The target is a DUF4325 domain-containing protein: MIHLKVKDVIGTNLAVSTENGEKVYKEIEKNLNQGETVILDFYDISLIITAFLNAAIGSLFRDQKYTTKFLNENVLLKNIDSSDTQLFIEVINRAKEYFANKDFIDKNNQDSIYGKD

The starting binder is a nanobody, numbered sequentially along its chain: QVQLQESGGGLVQPGGSLRLSCAASGRTDSDTVAGWFRQAPGKGREFVASINLRKGDADYTDSVKGRFTISRDNAKNTMYLQMNNLKPEDTATYYCARATGIVIINNPRFYDHWGQGTQVTVSS

Co-folded model of the target and the binder:
């Protein structure tokens, strides 16, 4: 298991750009491809916006390299302020809906973060 | 449906040890994370520890690192919290929980199933 501190990956406490989101995505992908489980830790991040989250996390669902089941089992989140919880939920659900409208792996994505077992 | 039952709580002196157990029954094959939370009177539920059920990797809140150990036995659908060097500030009701999907591991809102709680009291 690899503990990725977002602040250390992007070098700032402001998670506000797609470029920094892409850095986080690449670190997650690298560690997943090495067989590691990833905790993505938002400790000491003072601002998070949708553009960052789509690039960092939403893209994992969109690039179709991983099943939703695999991502659910191998990507964990930590230290997200309660005021940002809904933002994460919306980004993840929107990414899963995007896949539901495509030809491939949509049935594997029926287990959403707010969905049913 | 998943059902969770904690055991092992009790009264213990400072410096003592307790081992909590959380037995799960029902359909657990989609669970990804199990965790322990605690709640002292007048406070919200606080994250204590989590374990990745597939790989066994654990995470802890800072105040319990080096003193508490979370573990699981997937064959028995049971997880454990070994609590060593207990302090008065560890006094709380301890809850086990399980989650499916992507989880914010230290946010209780993301856990789908909860036990009823077991009391741990650390007092001289």
């Amino acid at each position: 298991m690899i503990h990725l501190k977002v602040k250390d990956v992007i070098g700032t406490n402001l998670a506000v750009s797609t470029e920094n989101g892409e850095k986080v995505y690449k670190e997650i992908e690298k560690n997943l491809n090495q067989g590691e489980t990833v905790i993505l830790d938002f400790y000491d991040i003072s601002l998070i916006i949708t553009a960052f989250l789509n690039a960092a996390i939403g893209s994992l669902f969109r690039d179709q390299k991983y099943t939703t089941k695999f991502l659910n089992e191998n990507v964990l989140l930590k230290n997200i302020d309660s005021s940002d919880t809904q933002l994460f939920i919306e980004v993840i659900n929107r990414a899963k809906e995007y896949f539901a409208n495509k030809d491939f792996i949509d049935k594997n994505n029926q287990d959403s973060i707010y969905g049913k077992d | 449906q998943v059902q969770l039952q904690e055991s092992g709580g009790g009264l213990v002196q400072p410096g003592g040890s307790l081992r909590l157990s959380c037995a799960a029954s029902g359909r657990t094959d989609s669970d990804t994370v199990a965790g322990w939370f605690r709640q002292a009177p007048g406070k919200g539920r606080e994250f204590v520890a989590s374990i990745n059920l597939r790989k066994g990797d654990a995470d802890y809140t800072d105040s319990v690192k080096g003193r508490f150990t979370i573990s699981r036995d997937n064959a028995k659908n049971t997880m454990y919290l070994q609590m060593n060097n207990l302090k008065p500030e560890d006094t709380a009701t301890y809850y086990c929980a399980r989650a499916t999907g992507i989880v914010i591991i230290n946010n209780p809102r993301f856990y789908d199933h909860w036990g009823q709680g077991t009391q741990v009291t650390v007092s001289s």

All structures and binding effects here are computed, and confirming them would take experiments.

Problem: What does A to I at position 58, in the binder's CDR2, do?

Solution: The substitution is computed to be unfavorable. Either side chain only grazes target M1. Elsewhere, binder R109 gains a hydrogen bond to target Q86, while binder K55 loses one to the backbone of target G35, possibly a poor trade. The starting sequence remains the template, meaning the best design so far, on which the next is built.

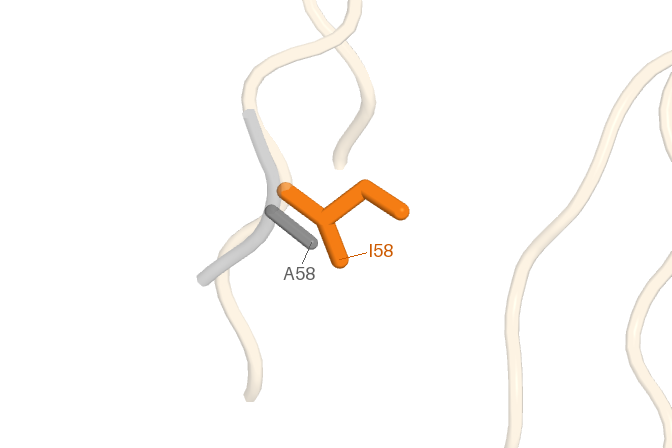
A to I at position 58, with the old side chain gray, the new one orange, and no target residue (otherwise blue) near enough to draw. Throughout, dashed lines are the polar contacts of just the one model drawn; the discussion ignores those that don't recur across predictions.

Problem: How does N to Q at position 107, in CDR3, fare?

Solution: It is computed to be unfavorable. The longer amide hydrogen-bonds to the backbone of target I80 instead of to T85. Binder T32 and D59 also lose their packing against target E73 and K78, respectively, which may explain the cost.

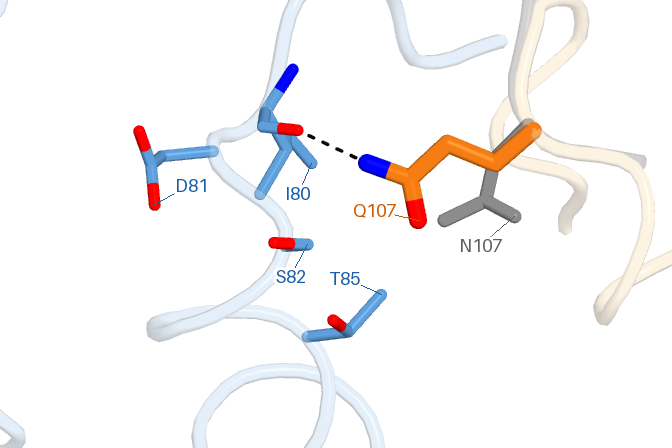
N to Q at position 107, with target I80, D81, S82 and T85.

Problem: What about N to S at position 106 together with N to R at position 107?

Solution: This pair is computed to be strongly unfavorable. In the template, N106 rests against target K78 and hydrogen-bonds to N79, while binder N107 bonds to target T85. The new design cannot be placed reliably on the target, so its contacts are unknown, and neither substitution can be singled out.

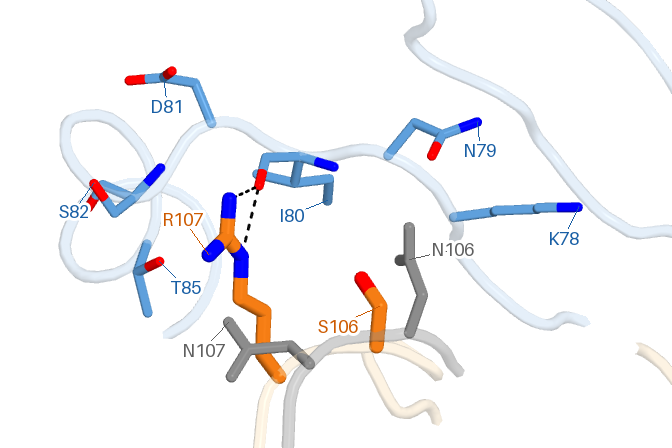
N to S at position 106 and N to R at position 107, with target K78, N79, I80 and T85.

Problem: In CDR1, what follows from T to N at position 32?

Solution: The change is computed to be favorable, and this design becomes the template. Threonine lies against target N72 and E73, whereas asparagine hydrogen-bonds to the N72 backbone. Binder D57 also gains a hydrogen bond to target T37, and both bonds plausibly contribute.

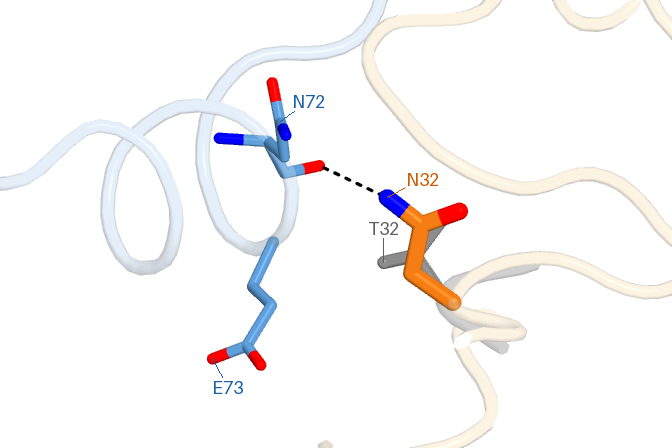
T to N at position 32, with target N72 and E73.

Problem: And N to D at position 32?

Solution: Aspartate is computed to be unfavorable, so N32 stays. The hydrogen bond to the backbone of target N72 gives way to a faint contact. The site probably suits a donor with enough reach: threonine is shorter, and charged aspartate cannot donate.

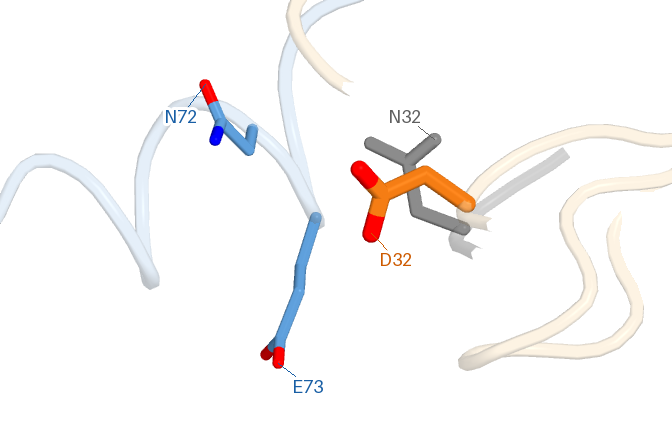
N to D at position 32, with target N72 and E73.

Problem: What is the effect of I to A at position 105, in CDR3?

Solution: It is computed to be highly unfavorable. Isoleucine packs against target L76 and K78 while its backbone hydrogen-bonds to that of L77. No dependable binding arrangement emerges with alanine, whose methyl group may be too small to support this pairing.

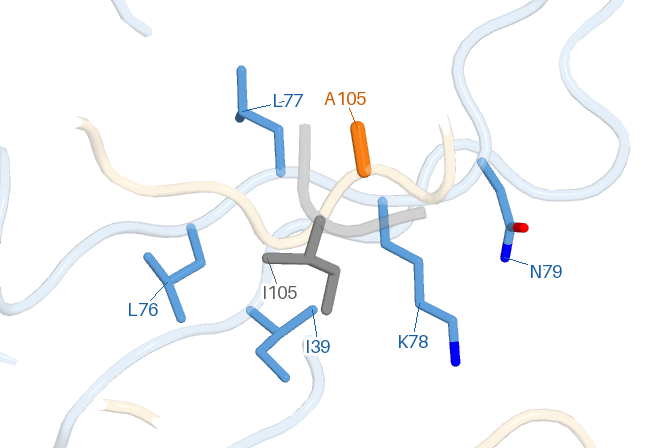
I to A at position 105, overlaid on the template's pose, with target I39, L76, L77, K78 and N79.

Problem: How do R to F at position 54 and R to D at position 109 act together?

Solution: They are computed to be roughly neutral and are not kept. F54 still leans on target E73, but lacks both arginine's salt bridge to it and its like-charge approach to target K69. Binder R109 only brushes target T85 and Q86, and D109 has no lasting contact. Gains and losses may cancel.

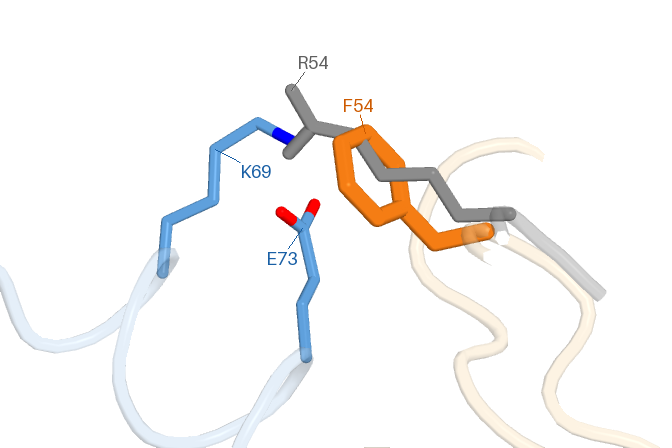
R to F at position 54, with target K69 and E73.

Problem: What comes of A to K at position 58 with I to L at position 104?

Solution: The design is computed to be strongly unfavorable. In the template, A58 hardly meets target M1, while I104 sits against target L77 and I80. Leucine's different branching or lysine's added charge could be responsible, but with no trustworthy model of the complex, contacts cannot decide.

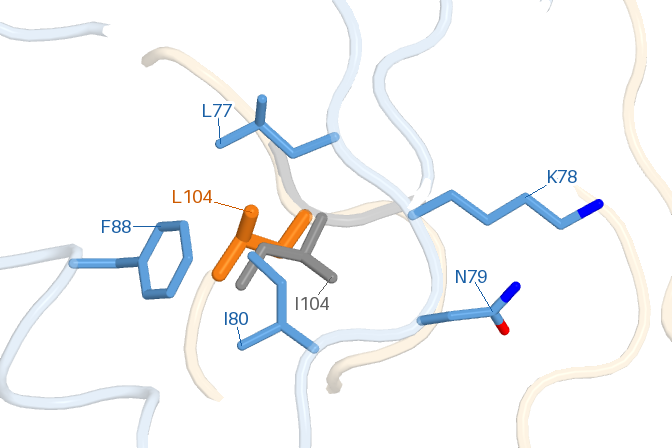
I to L at position 104, with target L77, K78, N79, I80 and F88.

Problem: What if D to L at position 59 accompanies G to R at position 101?

Solution: Together they are computed to be very unfavorable, and the binder's placement becomes uncertain. Binder D59 packs against target I39 and K78 and forms a salt bridge with the latter, which leucine cannot do. Binder G101 skims target N72, where arginine might not fit. Either substitution could be the cause.

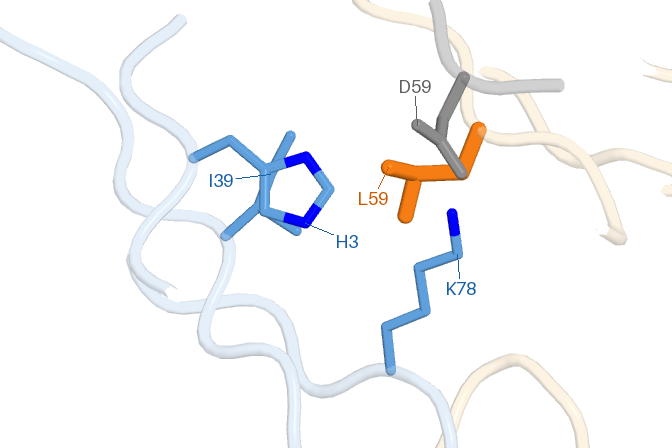
D to L at position 59, with target H3, I39 and K78.

Problem: How does D to S at position 57, in CDR2, compare with the template?

Solution: Serine is computed to be unfavorable. It keeps the packing against target M1 but loses the hydrogen bond to T37, perhaps because it is too short to reach.

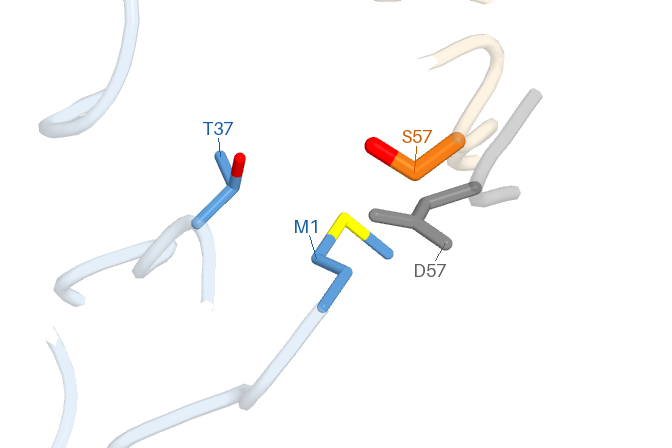
D to S at position 57, with target M1 and T37.

Problem: In the same loop, what does N to R at position 52 do?

Solution: This substitution is computed to be unfavorable. Arginine keeps asparagine's hydrogen bond to the backbone of target E73, adds one to T37, and packs against M1, T37 and L76. These added contacts do not explain the result, though confining a long, charged side chain may cost more than they return.

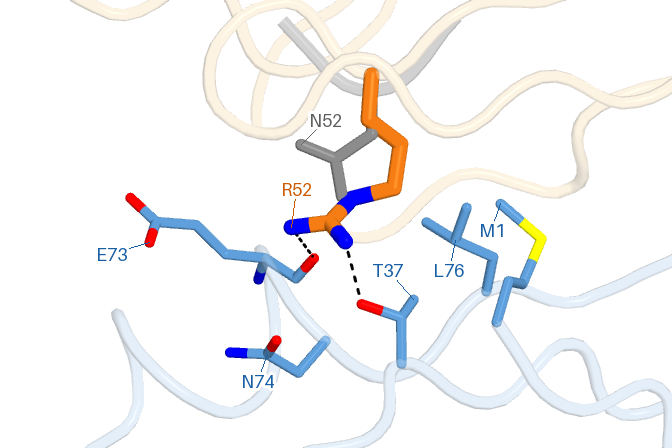
N to R at position 52, with target M1, T37, E73, N74 and L76.

Problem: What about I to W at position 105?

Solution: Tryptophan is computed to be highly unfavorable. Isoleucine fits against target L76 and K78, but the bulky ring yields no reliable complex. Taken with alanine, this suggests a site suited to a medium-sized hydrophobic side chain.

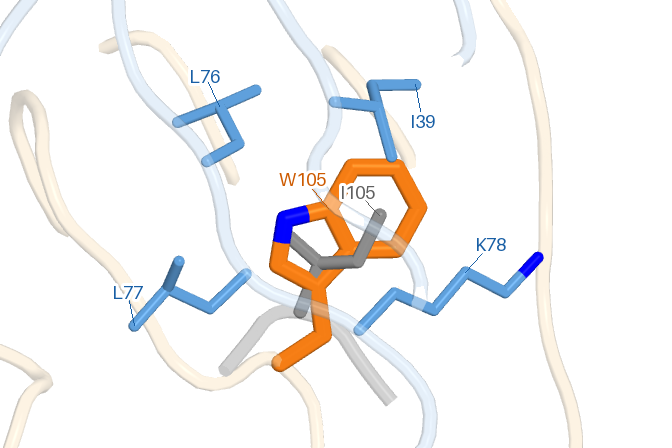
I to W at position 105, with target I39, L76, L77 and K78.

Problem: How does N to D at position 106 with R to G at position 109 fare?

Solution: The pair is computed to be favorable, and both substitutions enter the template. D106 keeps the packing against target K78 and the hydrogen bond to the N79 backbone, but loses the other bond to N79. G109 gives up arginine's glancing contacts with target T85 and Q86. A negative charge near target K78 may help, as may shedding a little-used arginine, but neither is tested alone.

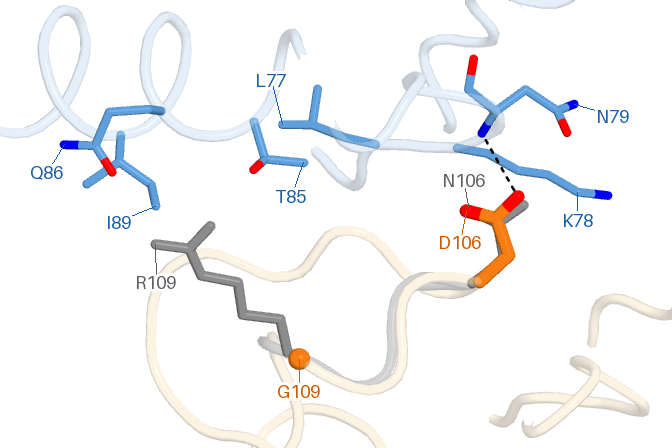
N to D at position 106 and R to G at position 109, with target K78, N79, T85 and Q86.

Problem: What follows from N to T at position 52?

Solution: Threonine is computed to be favorable and joins the template. It loses the hydrogen bond to the backbone of target E73 and only grazes T37, E73 and L76. Binder V33 and R54 stop packing against target L76 and E73, respectively, and R54 no longer lies near target K69. Reduced charge repulsion might help, but the contacts give no clear explanation.

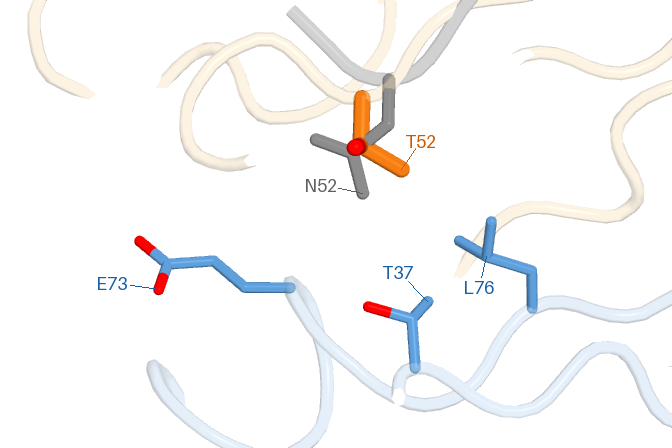
N to T at position 52, with target T37, E73 and L76.

Problem: What do D to S at position 57 and D to R at position 106 do together?

Solution: They are computed to be strongly unfavorable, with no dependable placement of the binder. The template's D57 contacts target M1 and T37, and its D106 contacts target K78 and N79. S57 alone costs less on an earlier template, which suggests that arginine adds to the penalty, perhaps by repelling K78.

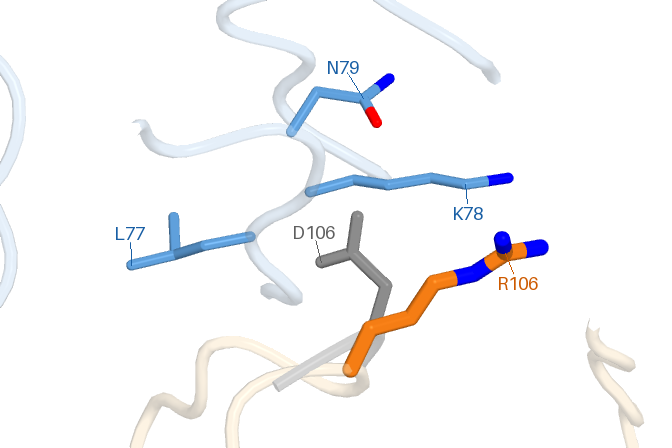
D to R at position 106, with target L77, K78 and N79.

The best design overall carries T to N at position 32, N to T at position 52, N to D at position 106 and R to G at position 109. It is computed to be far more favorable than the start, with a confidently predicted interface.

Its sequence is: QVQLQESGGGLVQPGGSLRLSCAASGRTDSDNVAGWFRQAPGKGREFVASITLRKGDADYTDSVKGRFTISRDNAKNTMYLQMNNLKPEDTATYYCARATGIVIIDNPGFYDHWGQGTQVTVSS

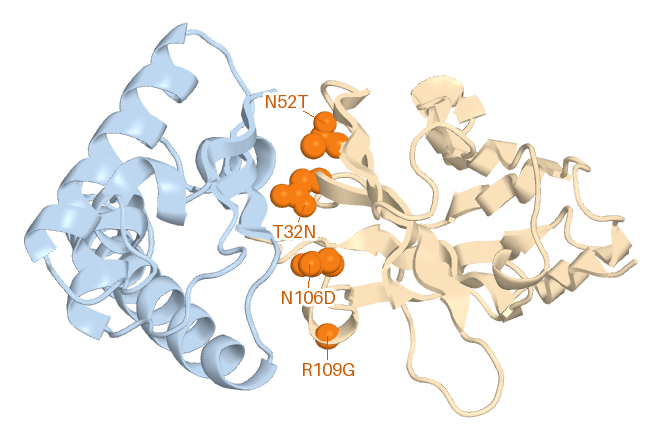
The final complex, with the target pale blue, the binder pale orange and the side chains that differ from the start as orange spheres.

Against this target, the predictions favor a hydrophobic CDR3 whose V103 and I105 pair backbone to backbone with target L77. Binder I102 packs against target F61, L77 and I92, binder I104 against target L77, I80 and T85, binder I105 against target L76 and K78, and binder F110 against target T85 and I89.

Around that core, they favor an amide at binder position 32 for the backbone of target N72, a compact threonine at 52, and aspartate at 57 for target T37. Aspartates at binder positions 59 and 106 sit by target K78, the latter favored together with glycine at 109. Binder R54 forms a salt bridge with target E73, though it may be replaceable, and binder K55 hydrogen-bonds to target G35 and N74.

In the binder, the predictions argue against much smaller or larger side chains at 105, aspartate at 32, arginine at 52, serine at 57, isoleucine at 58, glutamine at 107 and, less certainly, added positive charge near target K78.